# Recognition of a bacterial calcium-binding protein by a nanobody

The target is a bacterial protein, or one domain of it, annotated as calcium-binding. Its binding site combines a hydrophobic patch, formed by strands and loops, with charged side chains around the rim.

Target sequence: MIDEAVVDCYNESEQAMGLFTMIEESLSLPFPITIFGVQVTVEAVRQNDTGEVVAVCTRGRERQNIPIVDLPLPTPRPKGAEWIEAYRRWARGR

Starting nanobody: DVQLVESGGGSVQAGGSLRLSCAASGKLPSRYAYGWFRQAPGKEREGVAAGLSSSGATYYADSVKGRFTVSLDNAENTVYLQMNSLKPEDTALYYCAASKLGDSGDLNGDSAPYWGQGTQVTVSS

In silico complex, binder last:
Amino acid sequence: MIDEAVVDCYNESEQAMGLFTMIEESLSLPFPITIFGVQVTVEAVRQNDTGEVVAVCTRGRERQNIPIVDLPLPTPRPKGAEWIEAYRRWARGR
Amino acid sequence: DVQLVESGGGSVQAGGSLRLSCAASGKLPSRYAYGWFRQAPGKEREGVAAGLSSSGATYYADSVKGRFTVSLDNAENTVYLQMNSLKPEDTALYYCAASKLGDSGDLNGDSAPYWGQGTQVTVSS
């Protein structure tokens, strides 16, 4: 999965963008997550100003970004969540 | 290896304030979720407030939003719950919980690896 996402990528910035692209194309959005009994909706995935992949999360009128490396995933996982797991493994291996 | 100990509970009149503390003994991971649950007699345990140590994001149950504030003091390894404008309906046993971030899985409390023993909050009318 990681190798597929980074074909023809020569640096970390291009590798992160490749993994982000796979997530953006594959992940079924929106989906709910639960953080200690509080439900939050994952609405979108973005890259922030430093190139880090973040989840755009909302509850009511509040919107907060959570780094994808820290995003709790529900059971059952949304379609495409395997690419989030690939991104996490890539981020840890750097 | 990590133990959580709550303190700061007690009795207060409606409209009053209390601050709960949850001190962690041992070393918390660098990236973790923290939060508070409560359970009133005859009711199921419910989530009250949660936070993420890495991003600083916080979330609140609708019933406490605007009145309660969860916070983290990394230097003291202590999680706080500031409770303002307390109502009799807030009477419950309050539990602190923590869990490592970066693993897959639901942070719904039943799966949290670290729990405190609870501290009682009683709000009289």
């Amino acid at each position: 999965m990681i190798d597929e996402a980074v074909v023809d990528c020569y640096n970390e910035s291009e590798q992160a963008m490749g993994l982000f692209t796979m997530i953006e194309e594959s992940l079924s959005l929106p989906f709910p997550i639960t953080i200690f009994g509080v439900q939050v909706t994952v609405e979108a995935v973005r890259q922030n100003d430093t190139g880090e992949v973040v989840a755009v999360c909302t509850r009511g009128r509040e919107r907060q970004n959570i780094p994808i490396v820290d995003l709790p995933l529900p059971t059952p996982r949304p379609k495409g969540a395997e690419w989030i797991e690939a991104y996490r493994r890539w981020a840890r291996g750097r | 290896d990590v133990q959580l100990v709550e303190s700061g509970g007690g009795s207060v009149q409606a409209g009053g304030s209390l601050r709960l503390s949850c001190a962690a003994s041992g070393k918390l991971p660098s990236r973790y979720a923290y939060g508070w649950f409560r359970q009133a007699p005859g009711k199921e345990r419910e989530g009250v407030a949660a936070g993420l140590s890495s991003s600083g994001a916080t979330y609140y149950a609708d019933s406490v939003k605007g009145r309660f504030t969860v916070s983290l003091d990394n230097a003291e390894n202590t999680v706080y719950l500031q409770m303002n404008s307390l109502k009799p309906e807030d009477t419950a046993l309050y539990y602190c919980a923590a869990s490592k971030l970066g693993d897959s899985g639901d942070l719904n409390g039943d799966s949290a690896p670290y729990w405190g023993q609870g501290t009682q909050v009683t709000v009289s009318s």

Both chains are numbered sequentially, without an antibody numbering scheme. All structures here are predictions, and every statement about binding is computed from them rather than measured.

In the starting model, nanobody side chains from the framework, CDR1 and CDR3 surround target Phe36. CDR2 covers target Ile35, Val38, Val40 and Ile66, and salt bridges reach target Asp70, Arg59 and Glu62. Each variant is built on and compared with the template, the best design so far. Replacements are always in the nanobody.

## N108D

Asn108 in CDR3 only grazes target Thr34. With aspartate here, predicted binding is unchanged, and the template stays. The new side chain makes no steady target contact, so its charge apparently finds no partner.

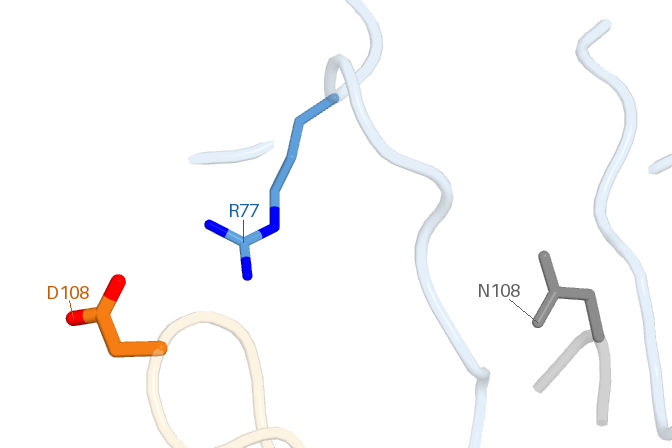
N108D near target Arg77, with the old side chain gray, the new one orange and target residues blue. These views use one predicted model apiece and draw its polar contacts as dashes; the text goes by what most predictions agree on, which may be fewer bonds.

## S55Y

Ser55 in CDR2 rests against target Pro67. Replacing it with tyrosine reduces predicted affinity. Tyr55 still meets Pro67, but nanobody Ala57 loses its contact with target Gln64, suggesting that the bulky ring disturbs the seating of CDR2.

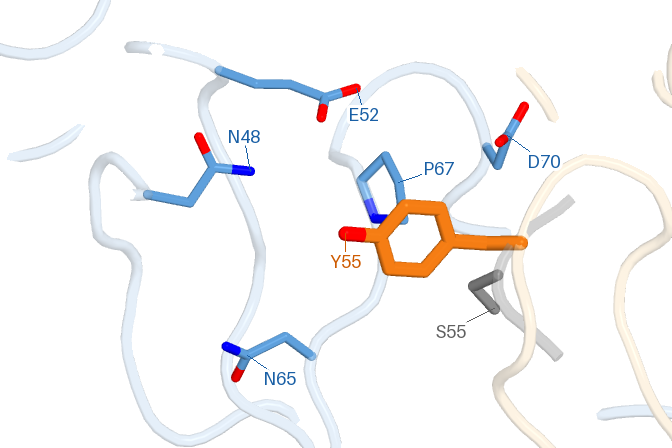
S55Y with target Asn48, Glu52, Asn65, Pro67 and Asp70.

## A33D

Ala33 in CDR1 lies against target Phe36. The aspartate variant is predicted to bind far worse. Asp33 stays beside the ring, where it probably pays heavily for shedding water from its carboxylate. Nanobody Arg31 also comes close to the like charge of target Arg92.

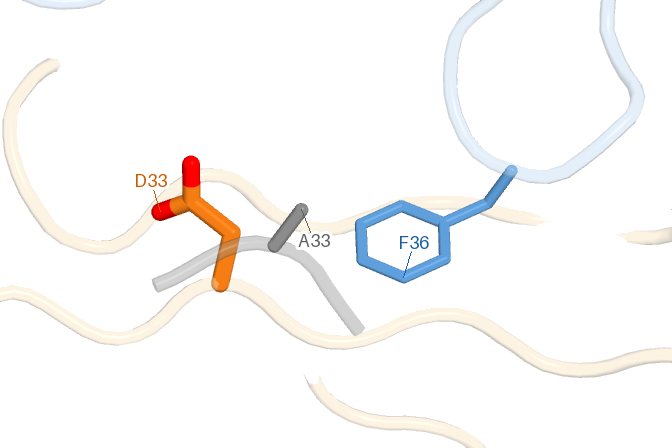
A33D beside target Phe36.

## G105D and L107K

In CDR3, Gly105 brushes target Pro72 and Leu73, while Leu107 packs against target Ile35 and Pro72 and forms a backbone hydrogen bond with Phe36. Together, the replacements give a predicted loss. Neither new residue holds a steady target contact. Charge plausibly suits this nonpolar surface poorly, though the two effects cannot be separated.

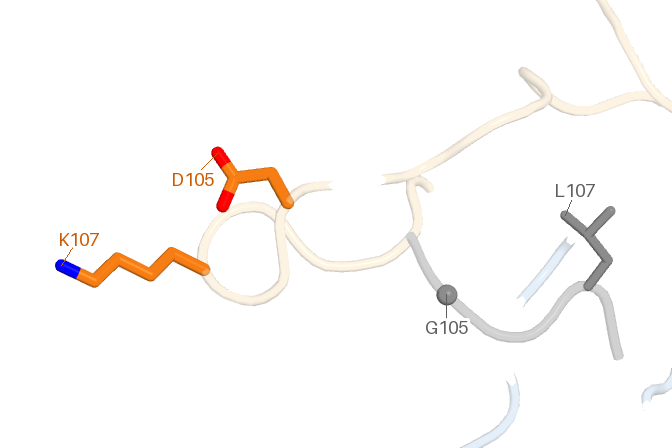
G105D and L107K, with no target residue close enough to be drawn.

## G35P and L107I

Gly35 in CDR1 lightly touches target Phe36, and Leu107 contacts target Ile35, Phe36 and Pro72. Predicted binding is greatly reduced, and no reliable pose emerges. Proline could distort the nanobody's strand, or the branching of isoleucine could misplace CDR3, but neither explanation is isolated.

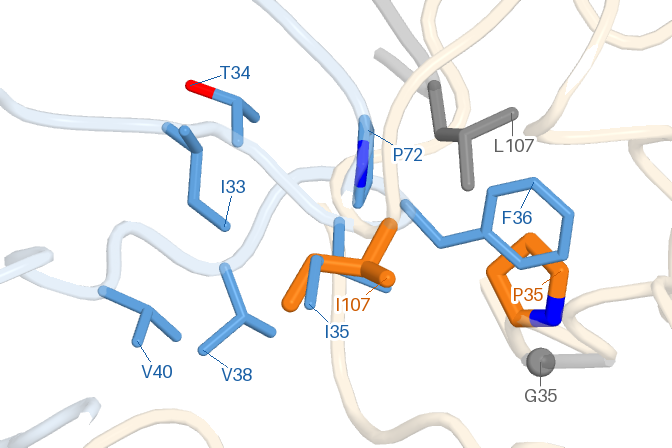
G35P and L107I laid onto the template's pose, near target Thr34, Ile35, Phe36 and Pro72.

## S104G

Ser104 in CDR3 makes only glancing contact with target Glu85 and Arg88. Glycine here is expected to enhance affinity, and the variant becomes the template. Gly104 has no steady target contact in this model, so contacts do not explain the gain. Its backbone freedom may let the loop settle more comfortably.

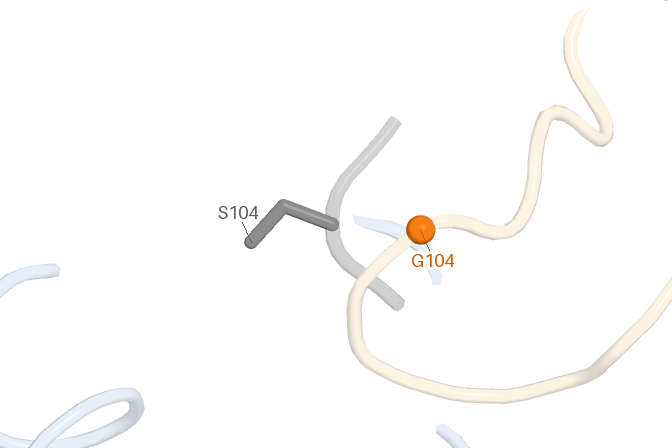
S104G, with no target residue within drawing range.

## R31D and G102V

Arg31 in CDR1 forms a salt bridge with target Asp70, and Gly102 in CDR3 skims target Val69, Asp70 and Arg88. Predicted affinity decreases sharply, and the variant cannot be placed with confidence. Aspartate could repel Asp70 and valine could crowd the loop, although their shares of the loss are unknown.

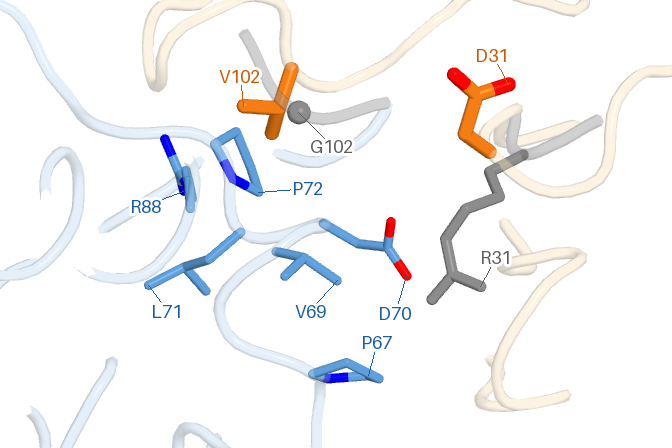
R31D and G102V with target Val69, Asp70, Pro72 and Arg88.

## A112I

Ala112 in CDR3 is only just in contact with target Phe36 in the current template. Isoleucine improves predicted binding and is carried forward alongside Gly104. Ile112 packs against the ring, probably filling space that a methyl group leaves open.

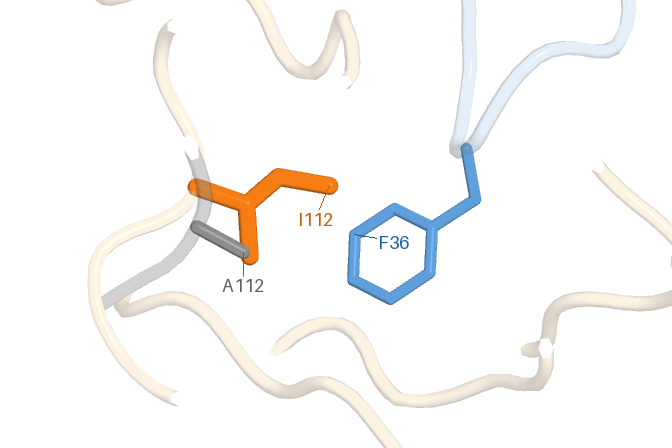
A112I beside target Phe36.

## L52W and Y59M

In CDR2, Leu52 contacts target Ile66, while Tyr59 spreads across target Ile35, Val38, Val40, Gln64 and Ile66. The pair produces a large predicted loss. Trp52 reaches Ile35 as well as Ile66. Met59 keeps Val40 and Gln64 and adds target Cys57, but gives up the other three. Both new residues are hydrophobic, so the likely problem is shape, at either position or both.

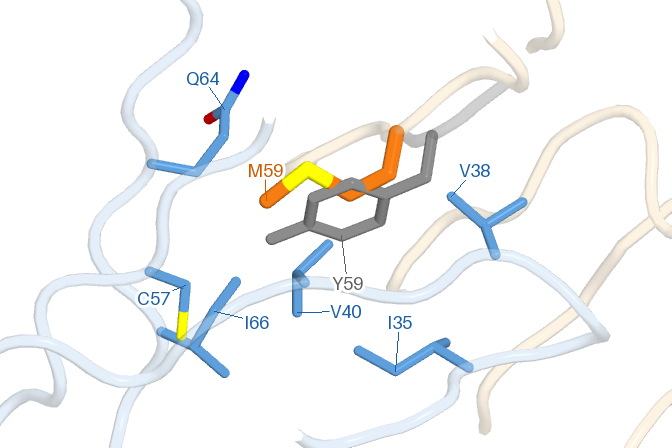
Y59M, from the L52W and Y59M variant, with target Ile35, Val38, Val40, Cys57, Gln64 and Ile66.

## R31F

This replacement changes Arg31, the salt-bridge partner of target Asp70, on its own. It is expected to reduce affinity greatly. Phe31 hardly reaches Asp70, and nanobody Ala57 loses target Gln64. As with the earlier aspartate, removing the positive charge probably costs an important ion pair.

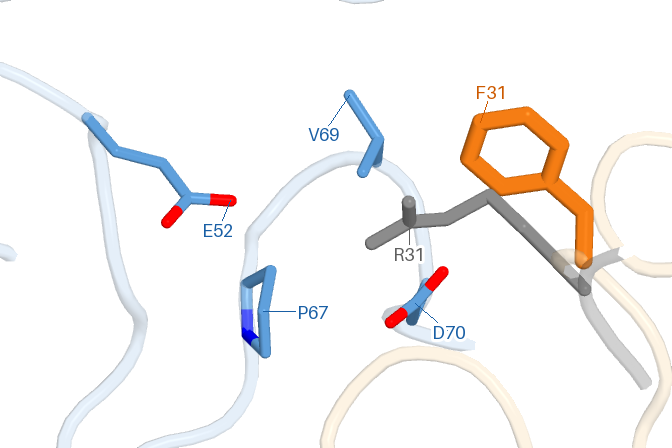
R31F with target Glu52, Pro67, Val69 and Asp70.

## A98F

Ala98 in CDR3 has marginal contact with target Phe36. Phenylalanine leaves predicted binding about the same and is not retained. Its contact is equally faint, suggesting that this side chain is not directed toward the target's ring.

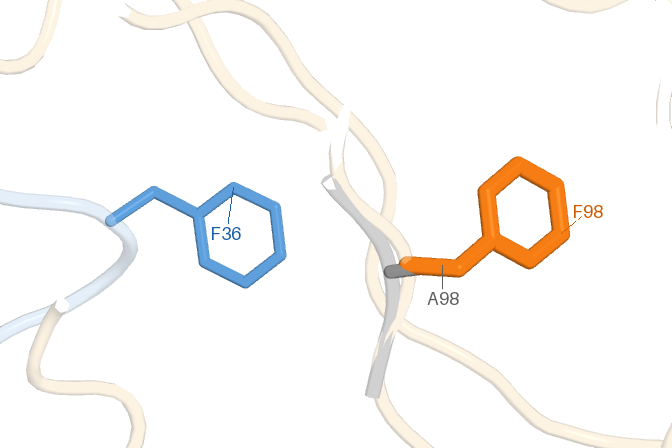
A98F near target Phe36.

## L28I

Leu28 in CDR1 has no steady contact with the target. Predicted affinity holds level with isoleucine, and the template stands. Ile28 also stays clear of the target, which probably explains the indifference.

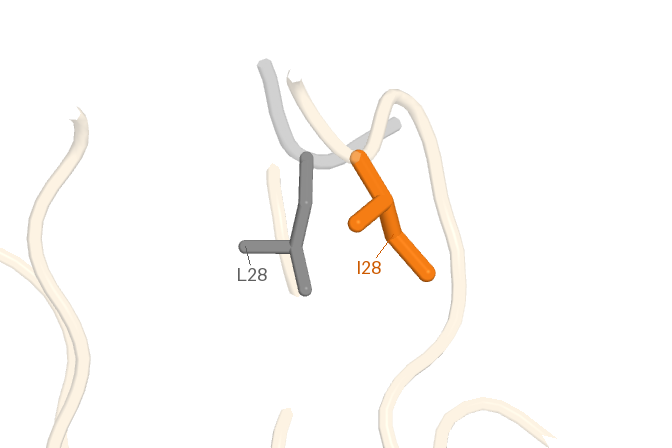
L28I, with no target residue near enough to show.

## Y34I

Tyr34 in CDR1 just brushes target Phe36. The isoleucine variant is predicted to bind about as well and is set aside. Ile34 remains peripheral. Nanobody Arg31 gains a salt bridge with target Glu52, while nanobody Tyr60 loses its hydrogen bond to target Arg59 and Ser99 leaves Phe36. These shifts may offset one another.

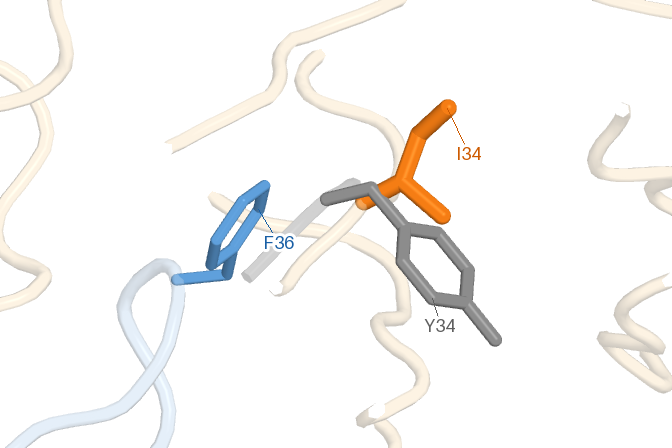
Y34I near target Phe36.

## G102I

In the template, the backbone of Gly102 hydrogen-bonds to target Arg92. Predicted affinity decreases with isoleucine. Ile102 makes no steady contact, although nanobody Asp103 now pairs with Arg92 and Asn108 meets target Thr34. A branched side chain may prevent the loop shape that glycine allows, which would also fit the earlier variant containing G102V.

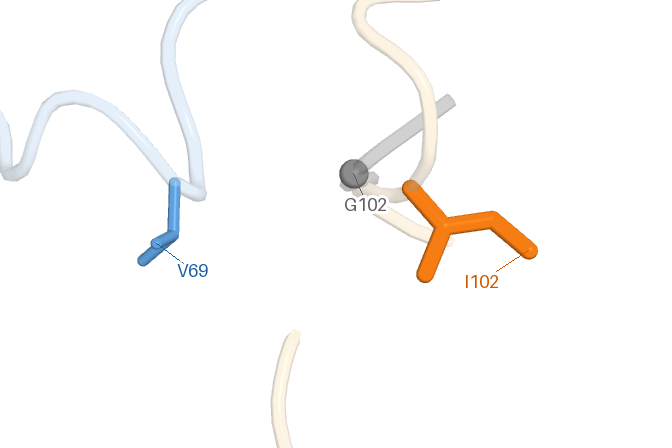
G102I near target Val69.

## I112L

Ile112 presses against target Phe36. With leucine, predicted binding is unchanged, so isoleucine stays. Leu112 also packs against the ring, while nanobody Ser99 loses Phe36 and Asn108 gains target Thr34. Nonpolar bulk seems to matter more here than the position of the branch.

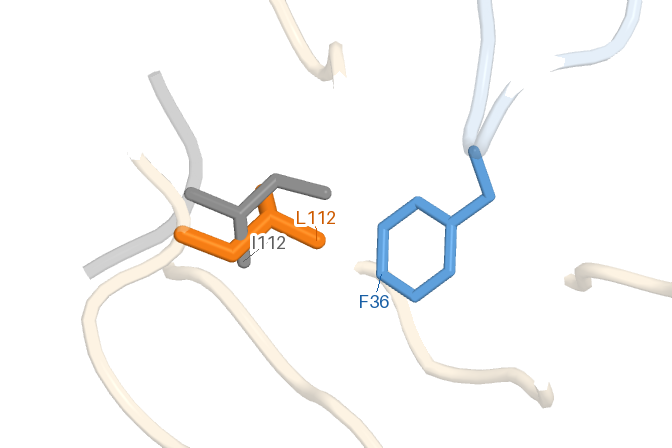
I112L beside target Phe36.

## A33D and Y34R

Ala33 packs against target Phe36, which Tyr34 touches only lightly. The double variant is predicted to bind much worse. Both new residues keep similar contacts, but nanobody Leu107 loses target Ile35 and its backbone bond to Phe36. Nanobody Ser55 leaves target Pro67, and Arg31 again nears target Arg92. A33D alone gave a large predicted loss and may be sufficient explanation. The adjacent arginine brings no evident rescue.

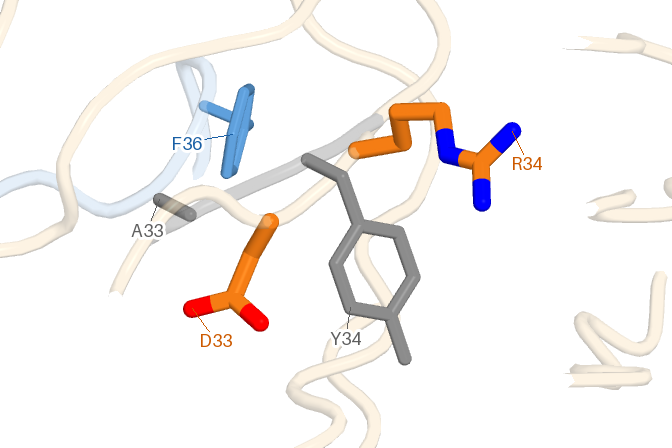
A33D and Y34R beside target Phe36.

## Y59V and L107F

Tyr59 spans target Ile35, Val38, Val40, Gln64 and Ile66, while Leu107 lies against target Ile35, Phe36 and Pro72. There is no clear predicted gain or loss, and the template is kept. Val59 retains Ile35, Val38 and Val40, and Phe107 preserves all of leucine's contacts, including the backbone bond. Nanobody Asp103 gains a salt bridge with target Arg92, and Ala57 loses target Gln64. Continued cover of the hydrophobic patch may explain the tolerance, though opposing effects could cancel.

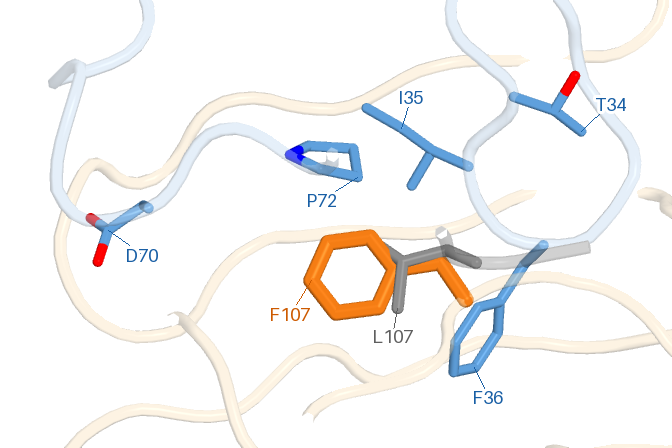
L107F, from the Y59V and L107F variant, with target Thr34, Ile35, Phe36, Asp70 and Pro72.

## A50V and N108D

Ala50 in CDR2 contacts target Phe36, and Asn108 grazes target Thr34. Predicted affinity increases, and both replacements enter the template. Val50 contacts Ile35 as well as Phe36. Asp108 packs against Thr34 and hydrogen-bonds to the backbone of target Gly37, while nanobody Tyr59 adds a contact with target Arg59. N108D alone was neutral, which hints at tighter packing by valine. That was on an earlier template, however, and aspartate now makes contacts of its own, so both may contribute.

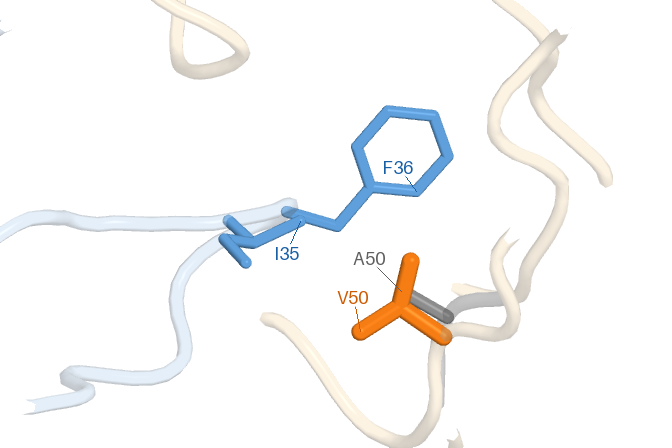
A50V, from the A50V and N108D variant, with target Ile35 and Phe36.

## What the target asks of a binder

The best design carries A50V, S104G, N108D and A112I and is predicted to bind far better than the starting nanobody. Its interface is modelled with confidence and includes a backbone hydrogen bond between nanobody Gly104 and target Leu73.

Final nanobody: DVQLVESGGGSVQAGGSLRLSCAASGKLPSRYAYGWFRQAPGKEREGVAVGLSSSGATYYADSVKGRFTVSLDNAENTVYLQMNSLKPEDTALYYCAASKLGDGGDLDGDSIPYWGQGTQVTVSS

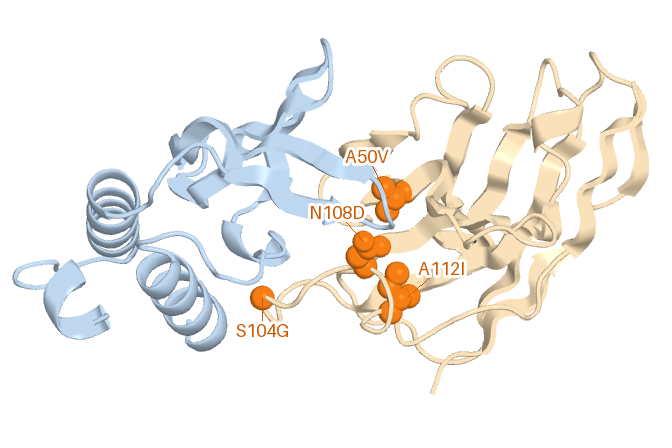
The final complex, with the target pale blue, the nanobody pale orange and the replaced side chains as orange spheres.

The predictions favor a close, largely nonpolar enclosure of target Phe36, formed by nanobody Ala33, Phe37, Val50, Ala97, Ser99, Leu107 and Ile112. Position 112 does best with isoleucine or leucine. Position 107 keeps its packing and backbone bond with leucine or phenylalanine. Nanobody Leu52 and Tyr59 cover the adjoining hydrophobic strands, although valine at 59 is tolerated in combination with Phe107.

At the rim, the models favor nanobody Arg31 opposite target Asp70, a small residue at 55 and glycine at 102 and 104, with Asp108 accompanying Val50. Nanobody Asp62 and Lys65 maintain salt bridges with target Arg59 and Glu62, but their importance is untested.

The predictions argue against an acidic residue at 33, loss of the positive charge at 31, tyrosine at 55 and branched side chains at 102. They also disfavor G105D with L107K, G35P with L107I, and L52W with Y59M, each judged only as a pair.